Mutating a minibinder against a phosphotyrosine phosphatase

A tyrosine on a target loop, surrounded by side chains from two binder helices, is the landmark of this site. The target is a low molecular weight phosphotyrosine protein phosphatase from a protostome, and the binder has 76 residues. All structures here are predicted, and all effects on binding are computed from them rather than measured.

Target sequence: MTEKKRVLMICLGNLCRSPIAEAVFYDQINKLGLSDSWEVDSAAIIGYHIGKNPDHRSMSIIREKGITDYSHKARQITRDDFFKFDWILAMDNSNIKYLNSMKPPNTTAKIELLGKYDPEGELTIRDPYYDVHIAGFYKVYEQCLRSSKAFLEKHKNK

Starting binder: DENEEELERLEDEMEFIAYLMGRLDEAMDRVRKAVERNGGEEALEKISRRARKIRKALEDALIELVERRREAEERQ

Here is the predicted structure of the unmutated complex.
């Protein structure tokens, strides 16, 4: 009996951080041959940006790193997401606080920081949206890659 | 009842805060693009630091409102 494991990447606006996290996780499940047993999506806490493409800086790095088939439209997290997804992985503690406050009774998804899995111990994936320079976006990518690899290593054979 | 009126007010306030955060995002996007064309990175860094503080305050306010809404719902 094979049932897919579903992961939802969450950040405030679903433009910068969670698209990178989703793209990286998607790329990792494909490289590991796990696409029949794992799914990933991303969403926002706030709905102001619904329908927008990810930030061009995020998309630029995703493509530079060889992930050329990823696209996304920003969406807001829904009540059903708390039951559909096995994990909801957030970027920072503000995201976690919001998610815990809005989650429905009897929520089945595990709500965790993505950075919990980072072997280098960097728990927070900072919002680079207002950055002047692109370095913050590269750091988001590296943190998402480390954490996604560690997450999958921990859970893929269970 | 009074609890239902509080829930409606909290929802209105949450929507307003989310709107303000989105307007700040749009303003910062316009400023950043202008700097990319015309220069002014030092001024942008100052503006960005201030915008981050404002955004943090709005995020904290939104979290507090969501908590108050949850508590009001649980009083039913």
């Amino acid at each position: 009996m094979t049932e897919k494991k579903r992961v939802l990447m969450i950040c405030l606006g679903n433009l910068c951080r969670s698209p990178i996290a989703e793209a990286v996780f998607y790329d990792q499940i494909n490289k590991l041959g796990l696409s029949d047993s794992w799914e990933v999506d991303s969403a926002a806490i706030i709905g102001y940006h619904i329908g927008k493409n990810p930030d061009h800086r995020s998309m630029s790095i995703i493509r530079e790193k060889g992930i050329t088939d990823y696209s996304h439209k920003a969406r807001q997290i829904t009540r059903d997401d708390f039951f559909k997804f096995d994990w909801i992985l957030a970027m920072d503690n503000s995201n976690i606080k919001y998610l815990n406050s809005m989650k429905p009774p009897n929520t089945t998804a595990k709500i965790e920081l993505l950075g919990k899995y980072d072997p280098e111990g960097e728990l927070t994936i900072r919002d680079p949206y207002y950055d002047v320079h692109i370095a913050g976006f590269y750091k988001v990518y590296e943190q998402c890659l480390r954490s996604s690899k560690a997450f999958l290593e921990k859970h893929k054979n269970k | 009842d009074e609890n239902e009126e509080e829930l409606e007010r909290l929802e209105d306030e949450m929507e307003f805060i989310a709107y303000l955060m989105g307007r700040l995002d749009e303003a910062m996007d316009r400023v950043r693009k202008a700097v990319e064309r015309n220069g002014g990175e030092e001024a942008l860094e100052k503006i960005s630091r201030r915008a981050r503080k404002i955004r943090k305050a709005l995020e904290d306010a939104l979290i507090e409102l969501v908590e108050r809404r949850r508590e009001a719902e649980e009083r039913q």

That tyrosine is target Y130. Each step mutates the baseline, the best design so far, and is compared with it.

We begin with E41I in the binder, which is predicted to leave binding as it is. In the second helix, isoleucine rests against target V132 just as glutamate did, and the greasier side chain brings no evident benefit. The baseline stays.

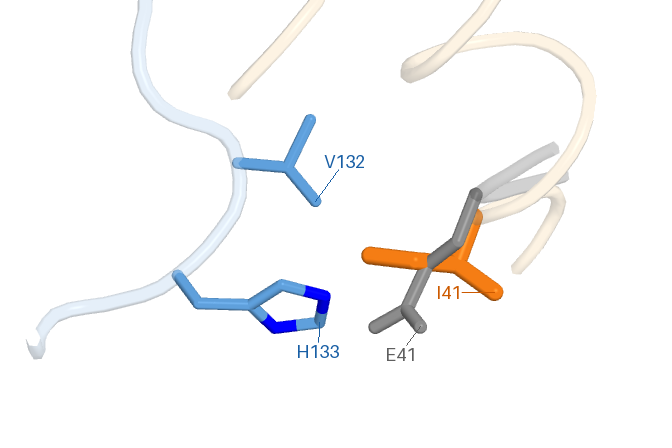
E41I near target V132 and H133, with the old side chain gray, the new one orange and target residues blue. Each close-up shows one of several predicted models, with close polar atoms joined by dashes; the text counts only contacts that most of the models share.

Variant D25G+R32M shows a predicted loss in affinity. In the first helix, binder D25 hydrogen bonds to target H49 and Y130; glycine offers only a backbone bond to target Y129. Methionine 32 meets Y130, where arginine lay near the like-charged target R57. Losing the aspartate's bonds is a plausible cause, though the mutations are not separated. Neither is kept.

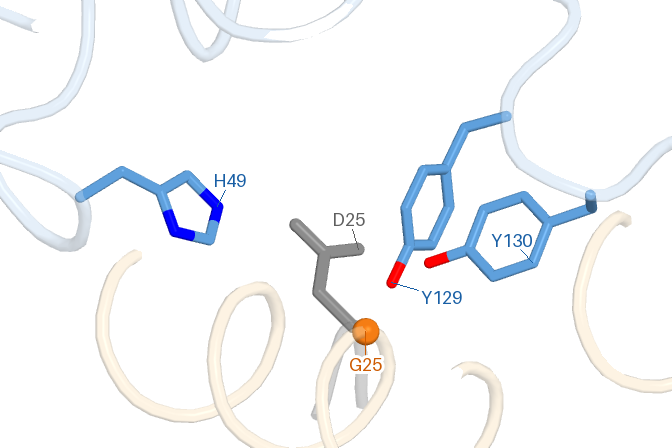
D25G with target H49, Y129 and Y130.

Modelled engagement of the target by Y19M+L24K wanes. Binder position 19 gives up a faint contact with target Y48, while position 24 trades nonpolar contact with target Y130 for a hydrogen bond. Binder M21 also leaves target L12. The ring of Y130 may prefer a nonpolar neighbor, but either mutation could be responsible, and both are dropped.

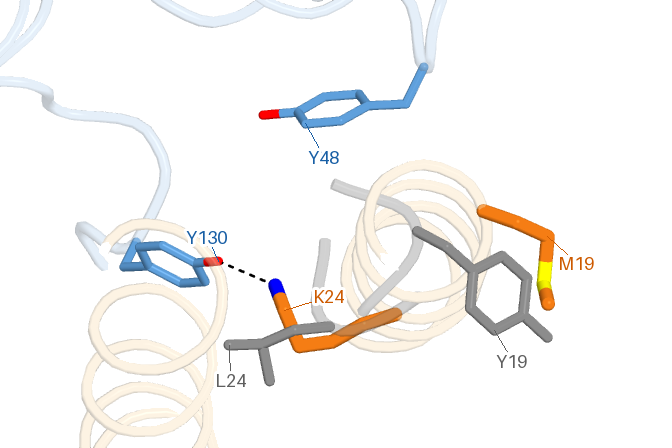
L24K and Y19M with target Y48 and Y130.

For E67F, the computed verdict is unfavorable. Both side chains only graze target S101 from the second helix, and binder R70 even gains a bond to the backbone of target N100. The contacts do not explain the loss. E67 stays.

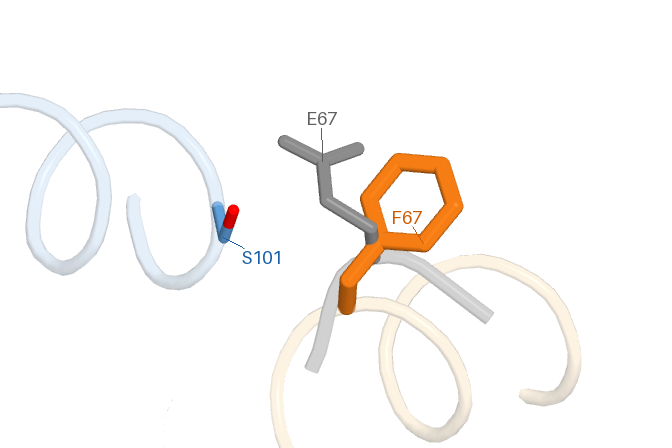
E67F beside target S101.

Y19F is expected to leave binding unchanged. Either ring just brushes target Y48, so the hydroxyl seems to contribute little. The baseline keeps its tyrosine.

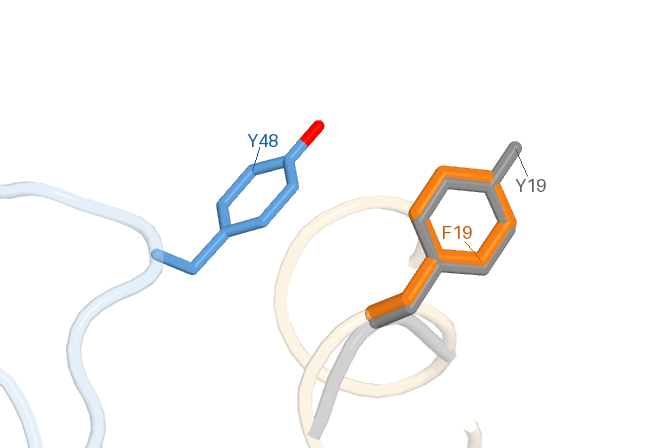
Y19F beside target Y48.

Variant G22K brings no change in predicted affinity. Lysine reaches from the first helix to lie against target Y48, which glycine hardly meets. An added contact need not improve a design, and this one is not adopted.

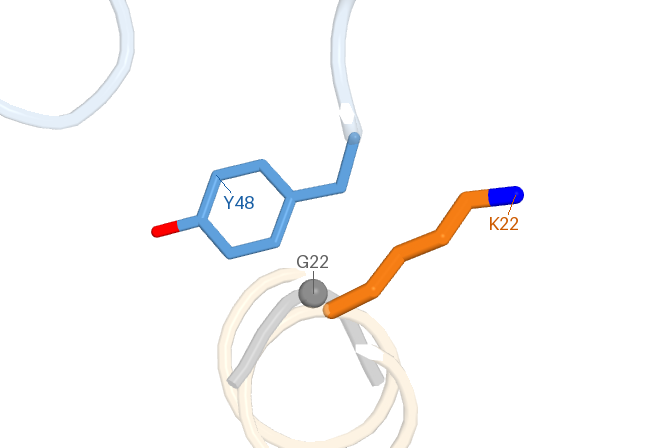
G22K beside target Y48.

With L24F+R70M, modelled engagement holds steady. Phenylalanine maintains the leucine's contact with target Y130, and methionine the arginine's with target S101. Elsewhere, binder D29 gains a hydrogen bond to target Y129 while binder S48 loses its bond to the Y130 backbone. The swaps appear tolerated together, but are not kept.

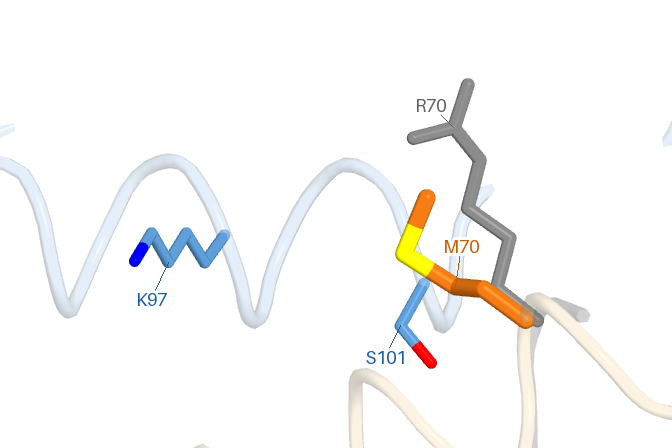
R70M near target K97 and S101, with the old binder laid onto the new pose.

The computed call on M14K is favorable. Methionine at this first-helix position has no lasting contact with the target, whereas lysine lightly meets target Y98, and binder R23 settles against target Y48. A long, charged side chain may suit the edge of an aromatic patch, though such modest contacts explain the gain only partly. M14K enters the baseline.

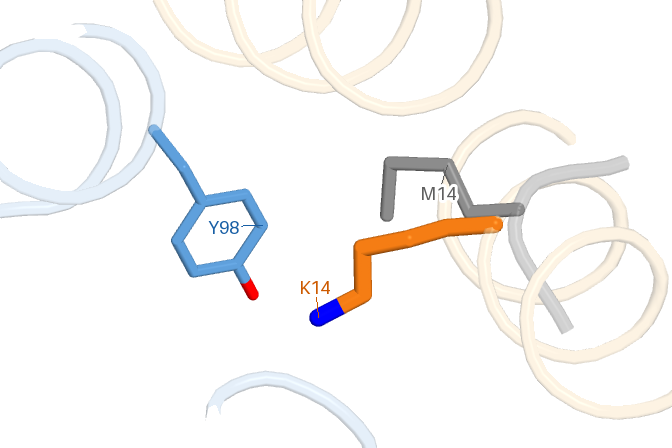
M14K beside target Y98.

I54V has no predicted effect on binding. Neither side chain makes a stable contact with the target from this second-helix position, so trimming it plausibly matters little. I54 remains.

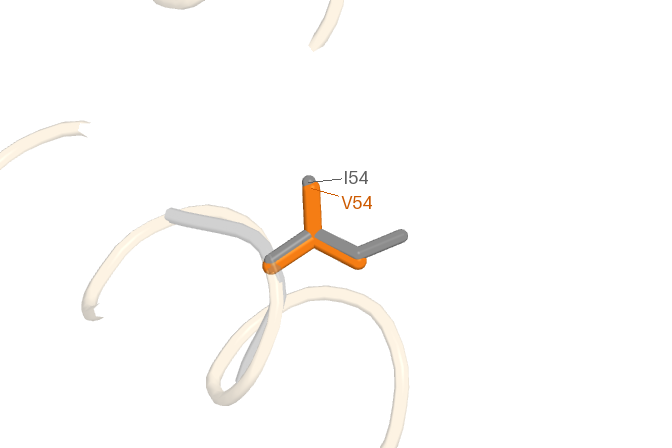
I54V, with no target residue close enough to draw.

Variant I17L+R32M yields a predicted gain in affinity. Binder position 17 stays clear of the target before and after. At position 32, an arginine close to target R57 becomes a methionine lying against target Y129 and Y130, so relief of repulsion and new nonpolar contact offer a reasonable explanation. However, R32M also appears in the losing pair with D25G and is never tried alone, so the credit belongs to the present pair. Both mutations join the baseline.

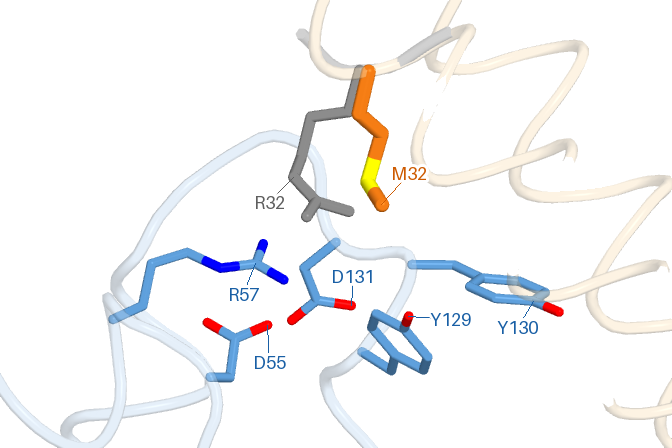
R32M with target R57, Y129 and Y130 among the surrounding residues.

Predicted engagement by K14L+M28P falls sharply. The model no longer places the binder reliably, so there are no new contacts to read. In the baseline, K14 skims target Y98 and M102, and M28 rests on target Y130. Proline lacks a backbone amide hydrogen and may disrupt the first helix, but the leucine could also contribute. Both are discarded.

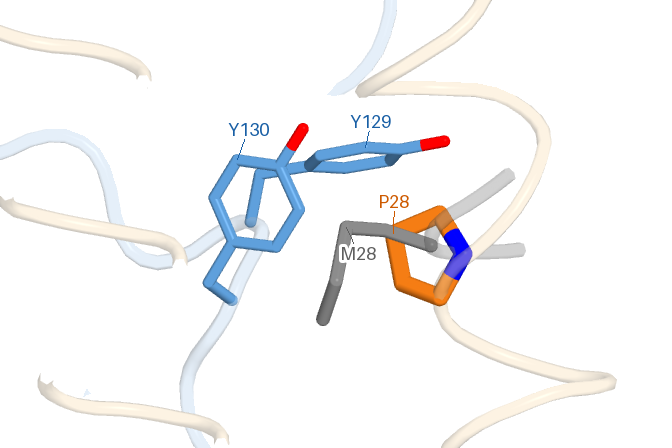
M28P near target Y129 and Y130.

R52K is computed to be neutral. From the second helix, lysine reproduces the arginine's contact with target Y130, its salt bridge with target D131 and its proximity to the positive target R126. The baseline retains arginine.

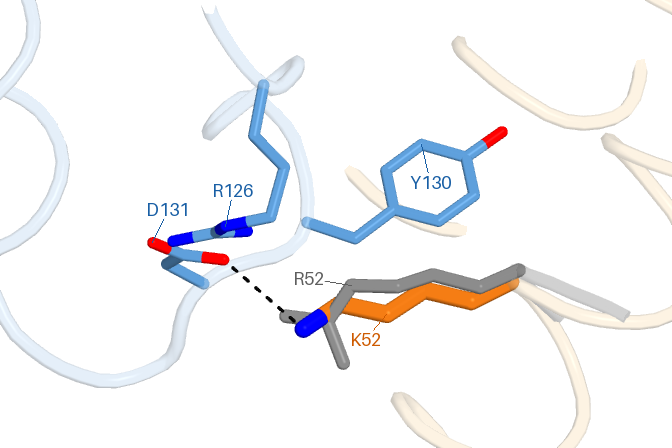
R52K with target R126, Y130 and D131.

A18D is predicted to strengthen binding. Alanine in the first helix simply touches target I46; aspartate preserves that contact and hydrogen bonds to the backbone of target G47 and Y48. A short carboxylate is well suited to accepting bonds from a loop's amide groups, which probably accounts for the gain. Binder K14 also sits more firmly against target Y98, and binder K56 bonds to target S94. A18D is carried forward.

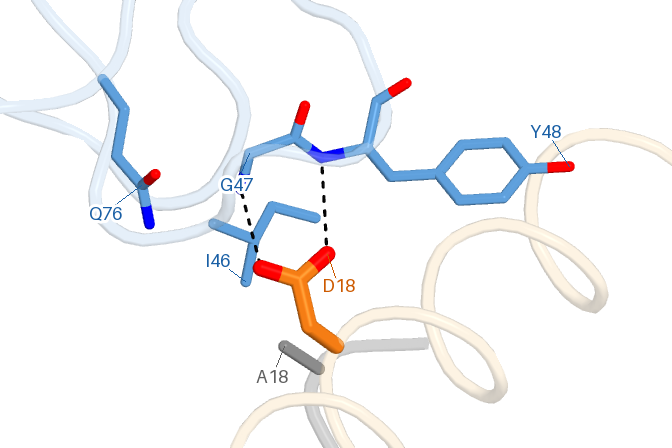
A18D with target I46, G47, Y48 and Q76.

Variant R52S shows no change in expected affinity. Serine loses the salt bridge with target D131 and scarcely reaches Y130, but it also removes a positive charge near target R126. These effects may cancel, or the position may matter little; both readings fit R52K too. R52 stays.

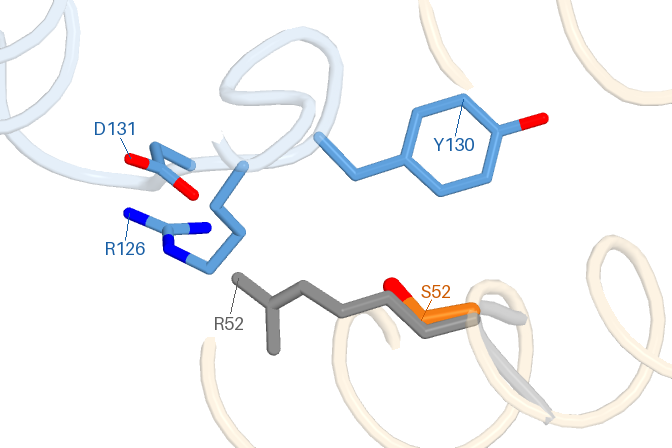
R52S with target R126, Y130 and D131.

Modelled engagement by V66Y drops steeply. Valine, late in the second helix, fits against target Y98, S101 and M102. Tyrosine keeps Y98 and M102 but loses S101, while binder K14 parts from Y98 and M102 and binder K56 loses its bond to target S94. The ring is probably too bulky and displaces its neighbors. Valine is retained.

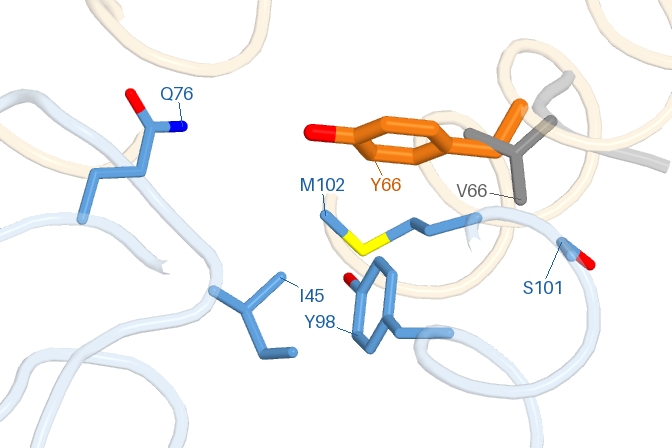
V66Y with target Y98, S101 and M102 among the nearby residues.

The prediction for E26D is neutral. The shorter acid in the first helix still touches and hydrogen bonds to target Y48, and adds a salt bridge with target K52. That extra pairing may be worth little in competition with water. The baseline keeps E26.

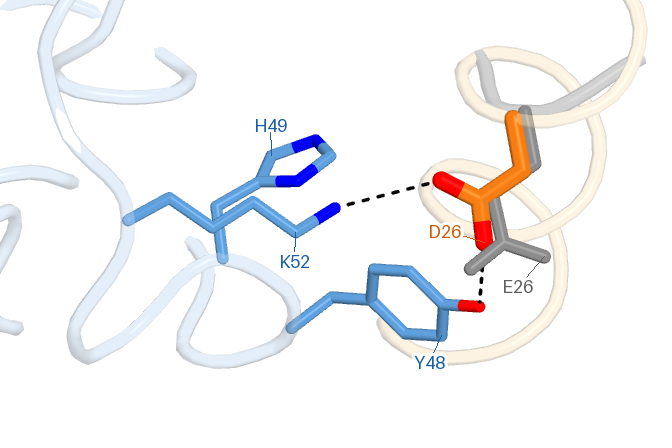
E26D with target Y48, H49 and K52.

L44Q+R55Y is predicted to weaken binding greatly. No trustworthy complex emerges, so only the old contacts can guide us. In the second helix, L44 lies against target V132, while R55 touches target Y130 and forms a salt bridge with target D127. Glutamine is more polar than leucine, and tyrosine cannot supply the arginine's charge. Either change could do the damage, and neither is kept.

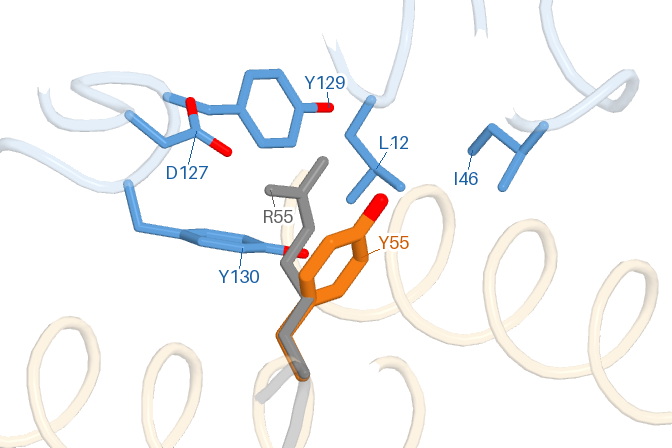
R55Y with target D127, Y129 and Y130 among the surrounding residues.

Variant M28K suffers a large predicted loss in affinity. Lysine still touches target Y130 and adds a bond to the backbone of target Y129, but it brings a positive charge near target R57. Binder M32 also leaves both tyrosines for target V132. Repulsion and a disturbed nonpolar cluster likely outweigh the new bond. M28 stays.

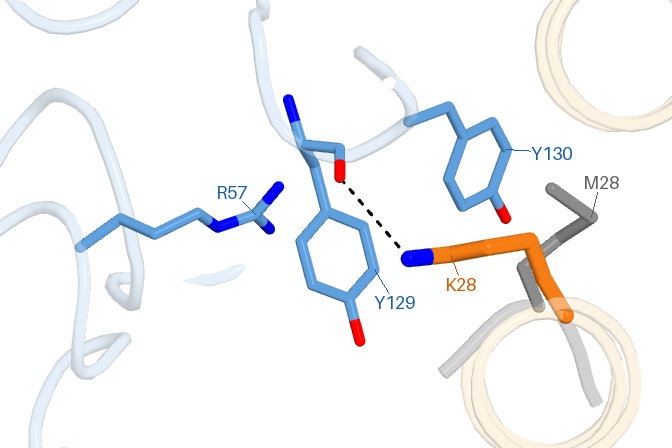
M28K with target R57, Y129 and Y130.

The best design overall is therefore M14K+I17L+R32M+A18D. It is predicted to bind far better than the starting binder, and its interface is modelled with confidence.

Final binder: DENEEELERLEDEKEFLDYLMGRLDEAMDRVMKAVERNGGEEALEKISRRARKIRKALEDALIELVERRREAEERQ

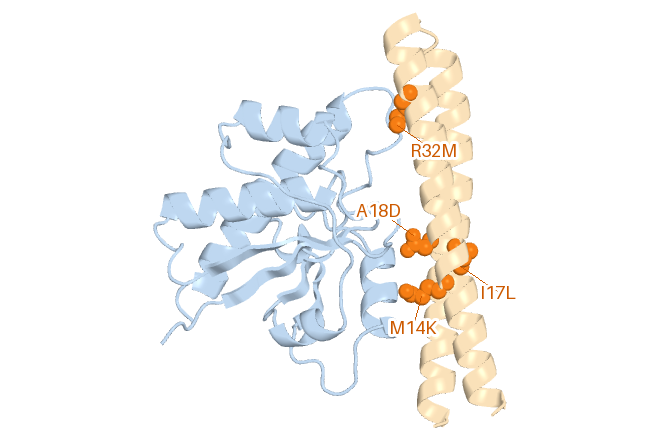
The final complex, with the target pale blue, the binder pale orange and side chains that differ from the start as orange spheres.

What does this target want? Around target Y129 and Y130, the predictions favor nonpolar side chains at binder positions 24, 28 and 32, with the clearest evidence for methionine at 28. They favor aspartate at 18 for the backbone of target G47 and Y48, and an acid of either length at 26 for the Y48 side chain. Near target Y98 and M102, they favor lysine at 14 and a compact valine at 66. Binder D25, L44 and R55, which meet target H49, V132 and D127 respectively, seem worth preserving, although each is changed only as part of a pair.

Positions 22, 41, 52 and 54 tolerate the substitutions tried without predicted gain. The predictions disfavor positive charge near target R57, an aromatic ring at binder 66 or 67 and, less certainly, proline within the first helix. A new hydrogen bond or salt bridge is no guarantee of better modelled binding, especially when it unsettles the contacts around it.